# Substitutions in a minibinder against NPC intracellular cholesterol transporter 2

The target was NPC intracellular cholesterol transporter 2.

Target sequence: MRFLAATFLLLALSTAAQAEPVQFKDCGSVDGVIKEVNVSPCPTQPCQLSKGQSYSVNVTFTSNIQSKSSKAVVHGILMGVPVPFPIPEPDGCKSGINCPIQKDKTYSYLNKLPVKSEYPSIKLVVEWQLQDDKNQSLFCWEIPVQIVSHL

Starting minibinder sequence: SEEKKQKVIDKYGKLIHKLFLKAADSDSEKDLSKLKKKFRRLFREFLRTVKKEFPKEDQHEINQRLGKIAWSGQ

Structure prediction before any mutation:
């Protein structure tokens, strides 16, 4: 019994310590398949994003095509209008992906979502595309978020 | 000219930032609906202005510059 209780406690701690995948809307991943989206920290959805912090983004996806390049295009959708949202590295080939991208290969895309202290405290939808060399989406996903002053 | 382009980007970016700040202070869905209409009109006006005054310029690049100012105010 003590070993079983310790095993369940370790599993619970492991689950609590790891980022759980976020529930997302696929917005047109025409050249790839999203396996998993992780945003950290985001203990509950909608993700609450504190001003002055950067959030880790990890997207696991499989490519259906070959591509020499990859480019991230990120928007904050506010009141139905997509407004470009700045990220530190728009080149996907510098974001954990060894380009050229190969057909039927699974990749981990890694980036940051920076939230500056000057940003407004609002609810929005973050839309994140990774585009191939034909400007079509290897992945496209959307999550609701809320920018907050403090957690 | 680059100076004229930057003035347009600054104007609309700062106007959009002000709308974002008003949306952050609003608790009323009626007020947010009014801000939504104003935001959509403002963004359409920006796009028309850029297309008219800078038709050969990269619209994606101009929109990225707008977004930086719209979110941060700077």
């Amino acid at each position: 019994m003590r070993f079983l209780a310790a095993t369940f406690l370790l599993l619970a701690l492991s689950t609590a310590a790891q980022a759980e995948p976020v529930q997302f809307k696929d917005c047109g991943s025409v050249d790839g398949v999203i396996k998993e989206v992780n945003v950290s920290p985001c203990p509950t959805q909608p993700c609450q994003l504190s001003k002055g912090q950067s959030y880790s983004v990890n997207v696991t996806f499989t490519s259906n095509i070959q591509s020499k390049s990859s480019k991230a295009v990120v928007h904050g959708i506010l009141m139905g209008v997509p407004v470009p949202f700045p990220i530190p590295e728009p080149d996907g080939c510098k974001s954990g992906i060894n380009c050229p991208i190969q057909k039927d290969k699974t990749y981990s895309y890694l980036n940051k979502l920076p939230v500056k202290s000057e940003y407004p405290s609002i609810k929005l939808v973050v839309e994140w595309q990774l585009q191939d060399d034909k400007n079509q989406s290897l992945f496209c996903w959307e999550i609701p978020v809320q920018i907050v002053s403090h957690l | 000219s680059e100076e004229k382009k930057q003035k347009v980007i600054d104007k609309y970016g700062k106007l959009i930032h002000k709308l974002f700040l008003k949306a952050a202070d609003s608790d009323s869905e009626k007020d947010l609906s009014k801000l939504k209409k104003k935001f959509r009109r403002l963004f359409r006006e920006f796009l028309r202005t850029v297309k008219k005054e800078f038709p050969k310029e990269d619209q994606h690049e101009i929109n990225q510059r707008l977004g930086k100012i719209a979110w941060s105010g700077q």

All structures and effects on binding described here were predicted computationally, and none was measured in a laboratory.

## Leu32 to Val

The starting design served as the current lead. Its Leu32, on helix 2, only grazed target Met79 and was replaced by valine. For this variant, predicted affinity stayed about level. Val32 made similarly faint contact with Met79, which suggested that shortening the side chain gave up little. The substitution was not carried forward.

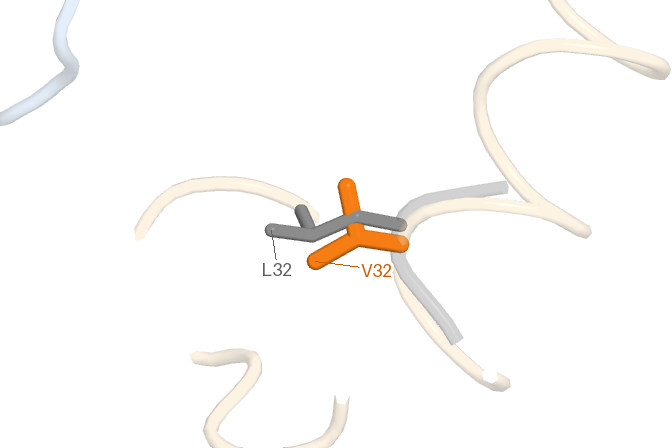
Leu32 to Val, with the old side chain in gray and the new in orange; target residues, otherwise blue, were too distant to be drawn. Throughout, dashed lines are the polar contacts of just the one model drawn; the text follows the consensus of the predictions, so the two can differ.

## Gly67 to Ile

Binder Gly67, on helix 3, lay just within reach of target Val83 and Pro84. Once it was changed to isoleucine, the modelled interaction was severely undermined, and glycine was retained. The binder could not be placed reliably on the target, so no new contacts could be assigned. Glycine may have allowed a close approach that a branched side chain obstructed.

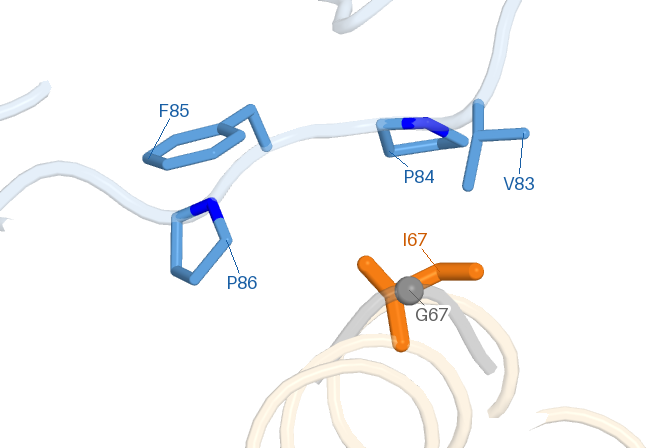
Gly67 to Ile, shown with target Val83, Pro84, Phe85 and Pro86.

## Gln64 to Trp

Tryptophan replaced binder Gln64, a helix 3 residue that brushed target Pro84. The predicted outcome for engagement of the target was a large loss, and the design was set aside. Trp64 made only marginal contact, now with target Pro86. The indole apparently found no surface to bury itself against, although the contacts did not explain the size of the loss.

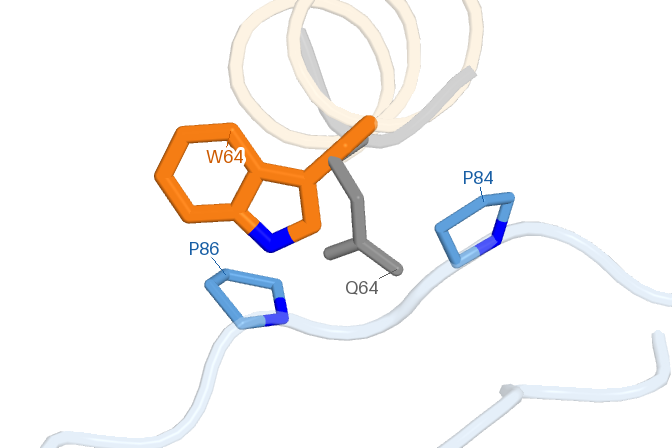
Gln64 to Trp, beside target Pro84 and Pro86.

## Ala24 to Thr

On binder helix 1, Ala24 rested against target Ser121. Changing it to threonine weakened predicted binding, so alanine stayed. Thr24 met target Ile122 instead, and binder Leu21 lost its contact with target Pro120. A side chain larger than a methyl group may have altered how the helix sat against this loop.

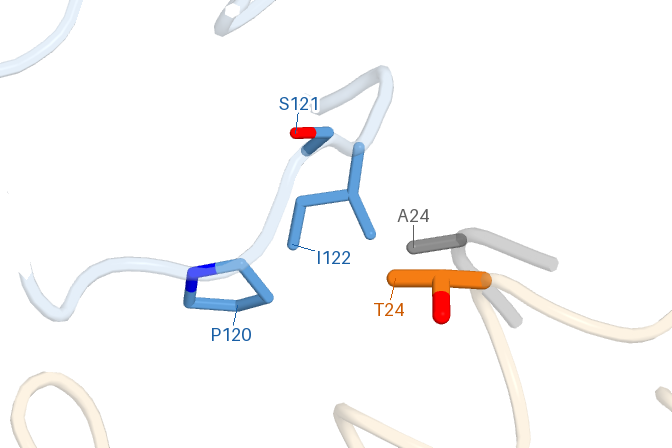
Ala24 to Thr, with target Pro120, Ser121 and Ile122.

## Ala70 to Phe

The next design placed phenylalanine at binder Ala70, a helix 3 position that scarcely reached target Val83. The prediction was for greatly reduced binding, and the current lead stood.

Phe70 lay against target Leu78 and Val83, and binder Phe20 and Phe43 gained contacts with target Ile122 and Pro84, respectively. However, binder Trp71 gave up target Val83 and Pro120 for Leu78, and binder Leu21 also lost Pro120. The added ring seemed to have gained its contacts by disturbing its neighbours.

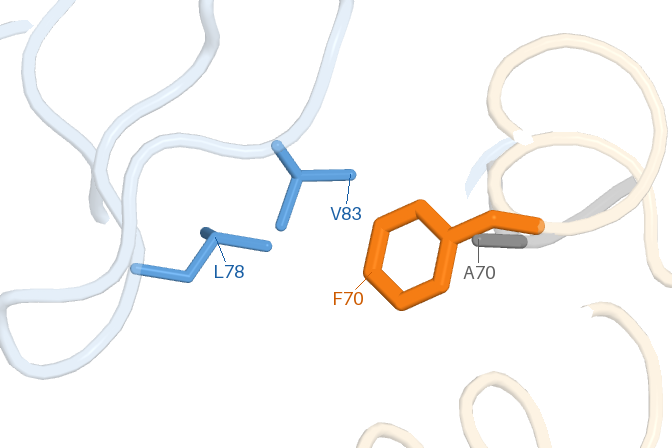
Ala70 to Phe, next to target Leu78 and Val83.

## Asn63 to Asp

Binder Asn63, on helix 3, lightly touched target Pro84 and was exchanged for aspartate. The resulting binder was predicted to engage the target about as tightly as the current lead, which was kept. Asp63 sat more fully against Pro84. The two side chains are nearly identical in shape, and the added charge apparently brought neither benefit nor penalty.

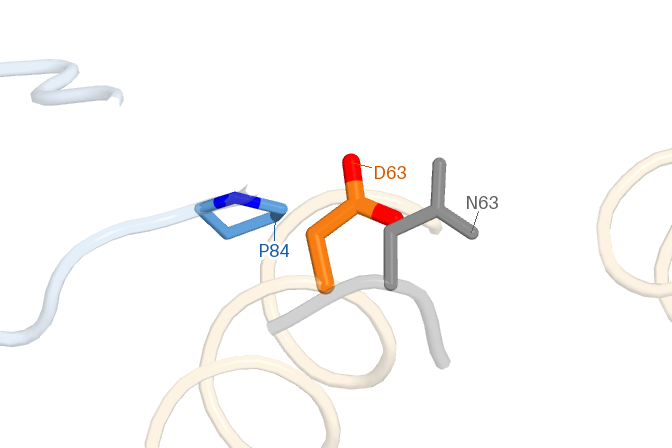
Asn63 to Asp, shown with target Pro84.

## Trp71 to Leu

Binder Trp71, on helix 3, nestled among target Gly76, Val83, Phe85, Tyr119, Pro120, Ile122 and Leu124, and formed a hydrogen bond to the backbone of target Pro84. For the leucine variant, predicted affinity fell steeply.

Leu71 reached only Phe85 and Tyr119. Leucine was probably too small to fill this largely hydrophobic pocket, and its side chain had no donor to replace the indole NH. Tryptophan was retained.

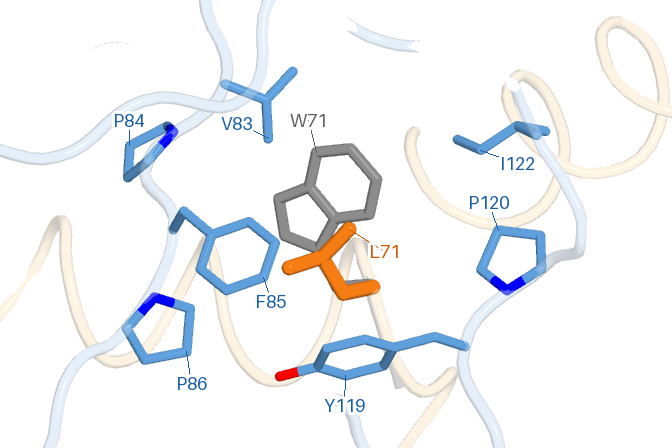
Trp71 to Leu, among target residues including Val83, Pro84, Phe85, Tyr119, Pro120 and Ile122.

## Phe43 to Val

On binder helix 2, Phe43 leaned on target Val81. Once valine took its place, the modelled interaction was strengthened, and this design became the current lead.

Val43 kept the Val81 contact. Along helix 3, binder His60, Asn63 and Trp71 gained contacts with target Lys71, Pro84 and Pro86, respectively, while on helix 1 binder Leu21 parted from target Pro120. Removing the bulky ring may have let helix 3 settle closer to the target.

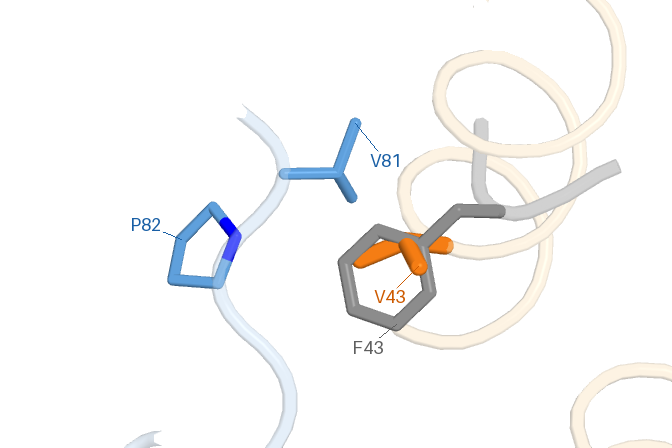
Phe43 to Val, beside target Val81 and Pro82.

## Phe39 to Trp

With Val43 in place, binder Phe39 on helix 2 contacted target Leu78, Met79 and Val81. The computed outcome of enlarging it to tryptophan was a large loss of engagement, and the substitution was dropped. Trp39 kept those partners and added target Val83, but binder His60 separated from target Lys71. The larger ring may have propped the binder away from the target elsewhere.

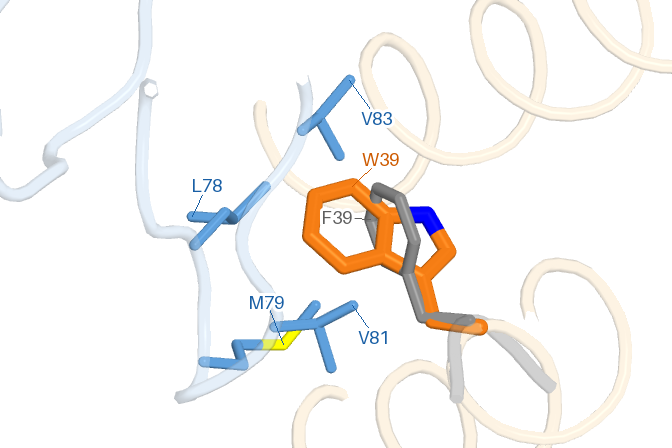
Phe39 to Trp, with target Leu78, Met79, Val81 and Val83.

## Ala23 to Ile

Binder Ala23, on helix 1, made only glancing contact with target Leu78, Met79 and Ile122. Substituting isoleucine improved predicted binding, and Ile23 joined Val43 in the current lead.

Ile23 pressed against Met79, and binder Arg40 gained contact with target Val81, although binder Asn63 lost target Pro84. The longer aliphatic side chain probably filled a hydrophobic gap that alanine had left open.

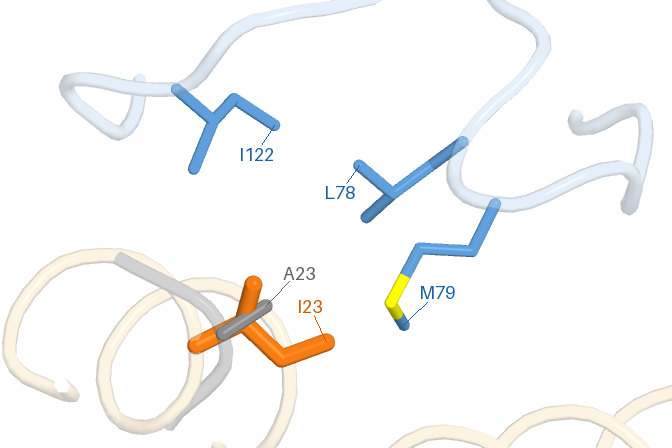
Ala23 to Ile, near target Leu78, Met79 and Ile122.

## Ser72 to Asp

Aspartate was examined in place of binder Ser72, which rested on target Tyr119 from helix 3. The prediction indicated essentially no effect on binding, and serine stayed.

Asp72 kept the Tyr119 contact and formed a salt bridge with target Lys116, while binder Ala24 gained contact with target Ser121. However, binder Lys68 now lay close to Lys116. Repulsion between the lysines, or the cost of desolvating the charges, may have cancelled the benefit of the salt bridge.

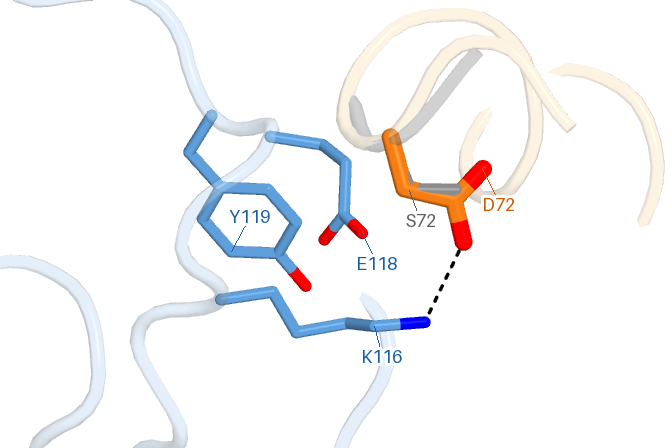
Ser72 to Asp, with target Lys116, Glu118 and Tyr119.

## Phe39 to Arg

In the current lead, binder Phe39 covered target Leu78, Val81 and Val83. A binder bearing arginine there was predicted to engage the target far less tightly and was not pursued.

Arg39 still touched Leu78 and Val81 and hydrogen bonded to the Leu78 backbone, but lost Val83. Binder Val43 lost target Val81, while binder Ile23 and Asn63 gained target Leu78 and Pro84, respectively. These gains probably could not repay the cost of placing a charge against a hydrophobic patch.

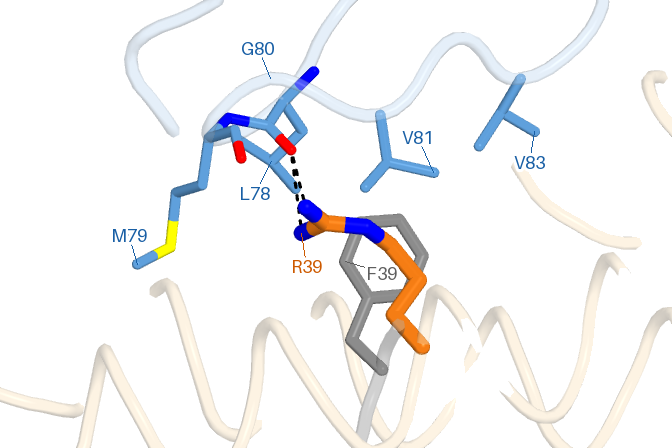
Phe39 to Arg, alongside target Leu78, Met79, Gly80, Val81 and Val83.

## Ala24 to Tyr

Binder Ala24, now only skimming target Pro120, Ser121 and Ile122, was changed to tyrosine. For this variant, predicted affinity fell relative to the current lead, which was retained.

Tyr24 lay against Ser121 and Ile122. Binder Ile23 also reached target Leu78, and binder Asn63 and Leu66 reached target Pro84. These added contacts did not account for the decline, but together with the threonine result it suggested that this loop suited a small partner.

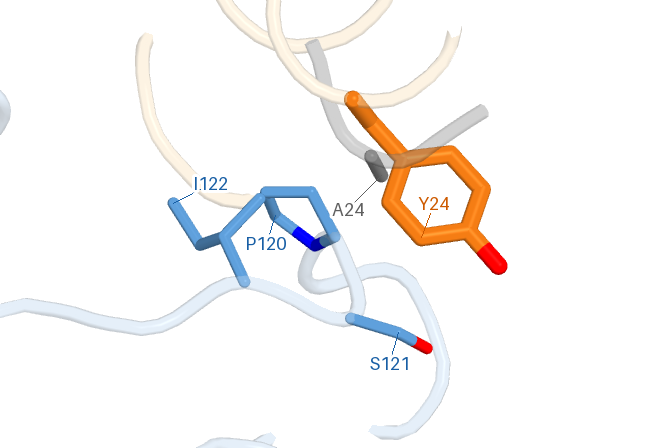
Ala24 to Tyr, beside target Pro120, Ser121 and Ile122.

## Ala70 to Ser

Binder Ala70 still had only slight contact with target Val83. Once it was replaced by serine, the computed interaction was greatly undermined, so alanine was kept.

Ser70 touched Val83 just as lightly, but the binder shifted on the target. A hydroxyl may have been poorly suited to these nonpolar surroundings, and serine also favors helices less than alanine does. Given the phenylalanine result, the position appeared to need a side chain both small and nonpolar.

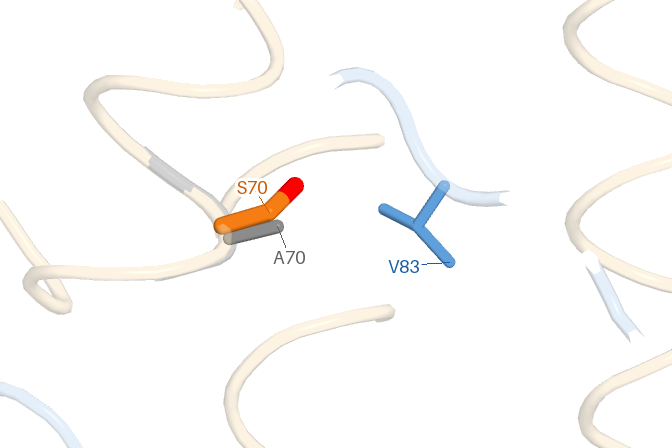
Ala70 to Ser, shown with target Val83.

## Phe20 to Trp

Binder Phe20, on helix 1, bridged target Leu78, Val83 and Pro120. The predicted outcome of substituting tryptophan was a large loss of engagement, and the design was discarded.

Trp20 exchanged Val83 for target Ile122, while binder Trp71 lost both Pro120 and Ile122. New contacts from binder Phe39, Val43 and Arg44 to target Met79, Val83 and Val81, respectively, did not compensate. The two indoles probably competed for the same part of the pocket.

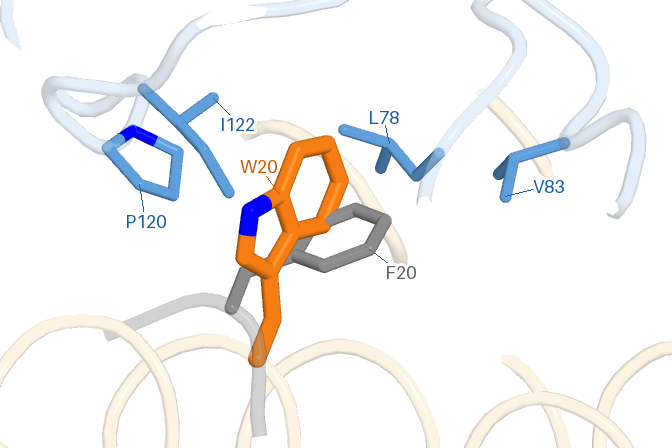
Phe20 to Trp, among target Leu78, Val83, Pro120 and Ile122.

## Ser72 to Phe

Binder Ser72, adjoining target Tyr119, was next replaced by phenylalanine. This substitution sharply weakened predicted binding and was not adopted.

Phe72 spread across target Phe85, Pro86 and Tyr119, and binder Asn63 and Leu66 gained target Pro84. Again, however, binder Trp71 lost target Pro120 and Ile122. Since the compact aspartate had been tolerated, the likely problem was a bulky ring unseating the neighbouring tryptophan.

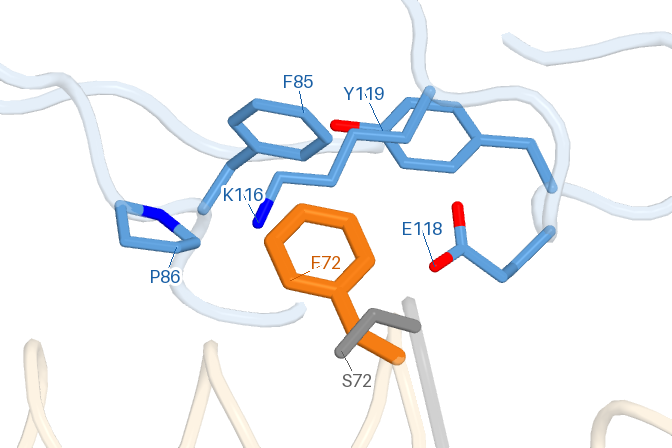
Ser72 to Phe, with target Phe85, Pro86, Lys116, Glu118 and Tyr119.

## Phe39 to Asp

Another design put aspartate in place of binder Phe39, which lay over target Leu78, Val81 and Val83. The prediction was for much reduced binding, leaving the current lead unchanged. Asp39 reached only Val81. The short carboxylate presumably left hydrophobic surface uncovered and was costly to desolvate. Charges of both signs had thus fared poorly here.

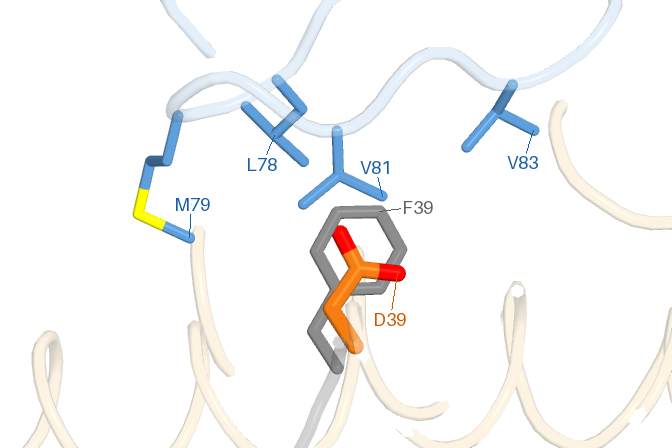
Phe39 to Asp, near target Leu78, Met79, Val81 and Val83.

## Phe39 to Leu

Binder Phe39, over the same target Leu78, Val81 and Val83, was also changed to leucine. This binder was predicted to engage the target more tightly than the current lead and replaced it.

Leu39 preserved those contacts. In addition, binder Ile23 met target Leu78, binder Leu32 met target Met79, and binder His60 hydrogen bonded to the backbone of target Ala72. Leucine plausibly supplied the nonpolar surface that the charged residues lacked while allowing a closer fit than either aromatic ring.

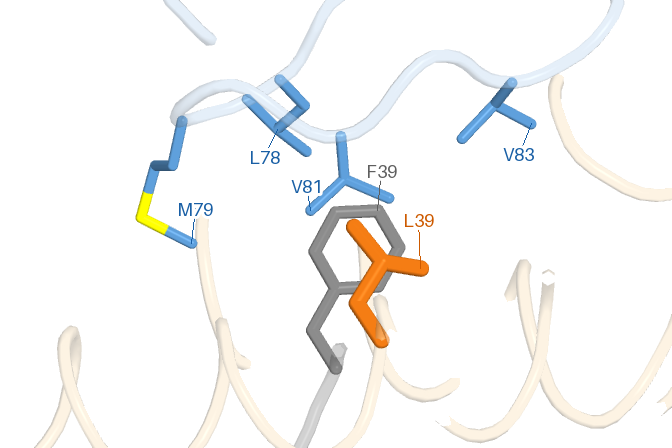
Phe39 to Leu, with target Leu78, Met79, Val81 and Val83.

## Lys68 to Glu

Binder Lys68, on helix 3, lay along target Pro86 and was replaced by glutamate. For this variant, predicted affinity stayed roughly level, and lysine was kept. Glu68 maintained the Pro86 contact, although binder Gln64 lost target Pro90. Tolerance of the charge reversal suggested that the contact relied on the methylene groups common to both side chains.

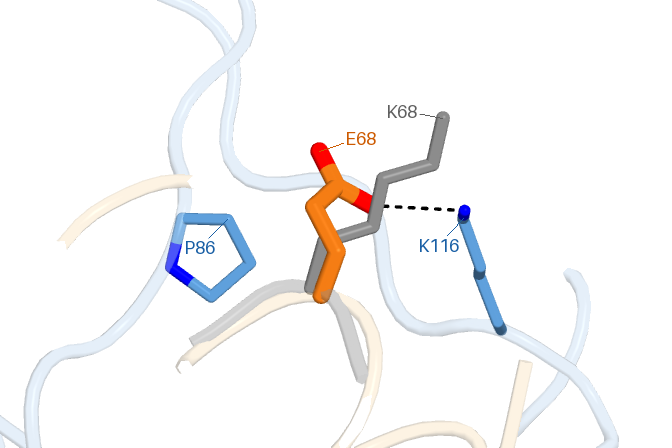
Lys68 to Glu, beside target Pro86 and Lys116.

## Ala23 to Ile, Phe39 to Leu and Phe43 to Val together

The best design overall carried these three substitutions. It was predicted to bind far better than the starting design, and its interface was modelled with confidence.

Final sequence: SEEKKQKVIDKYGKLIHKLFLKIADSDSEKDLSKLKKKLRRLVREFLRTVKKEFPKEDQHEINQRLGKIAWSGQ

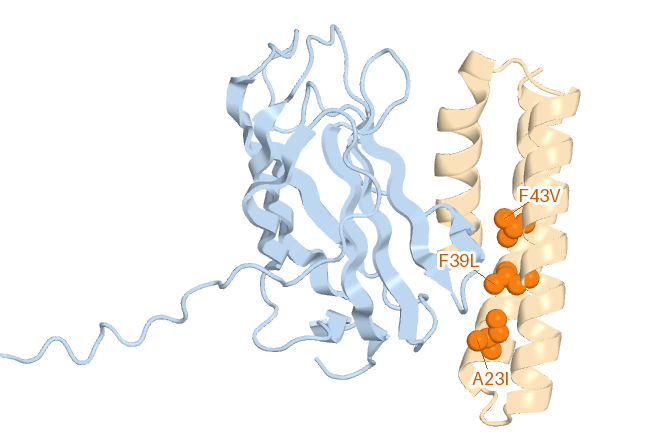
The whole final complex, with the target in pale blue, the binder in pale orange and the substituted Ile23, Leu39 and Val43 side chains as orange spheres.

## What the predictions favored

The predictions favored a closely fitted hydrophobic interface anchored by binder Trp71, which occupied the pocket lined by target Val83, Phe85, Tyr119, Pro120, Ile122 and Leu124 and hydrogen bonded to the target Pro84 backbone. Beside it, phenylalanine was preferred to tryptophan at binder position 20. The target patch of Leu78, Met79, Val81 and Val83 was best matched by aliphatic side chains of moderate size: binder Ile23, Leu39 and Val43.

Small residues were favored at binder Ala24, Gly67, Ala70 and Ser72, even where their direct contacts were slight. Binder His60, Asn63, Gln64, Leu66 and Lys68 extended the interface along helix 3. Acidic residues at positions 63, 68 and 72, like valine at 32, brought no clear predicted gain or loss.

The predictions argued against shrinking binder Trp71, placing charge at position 39 or a hydroxyl at 70, and adding aromatic bulk at 20, 24, 39, 64, 70 or 72. Larger rings often made new contacts yet lowered predicted affinity, and in several cases those contacts came at the expense of the anchoring tryptophan.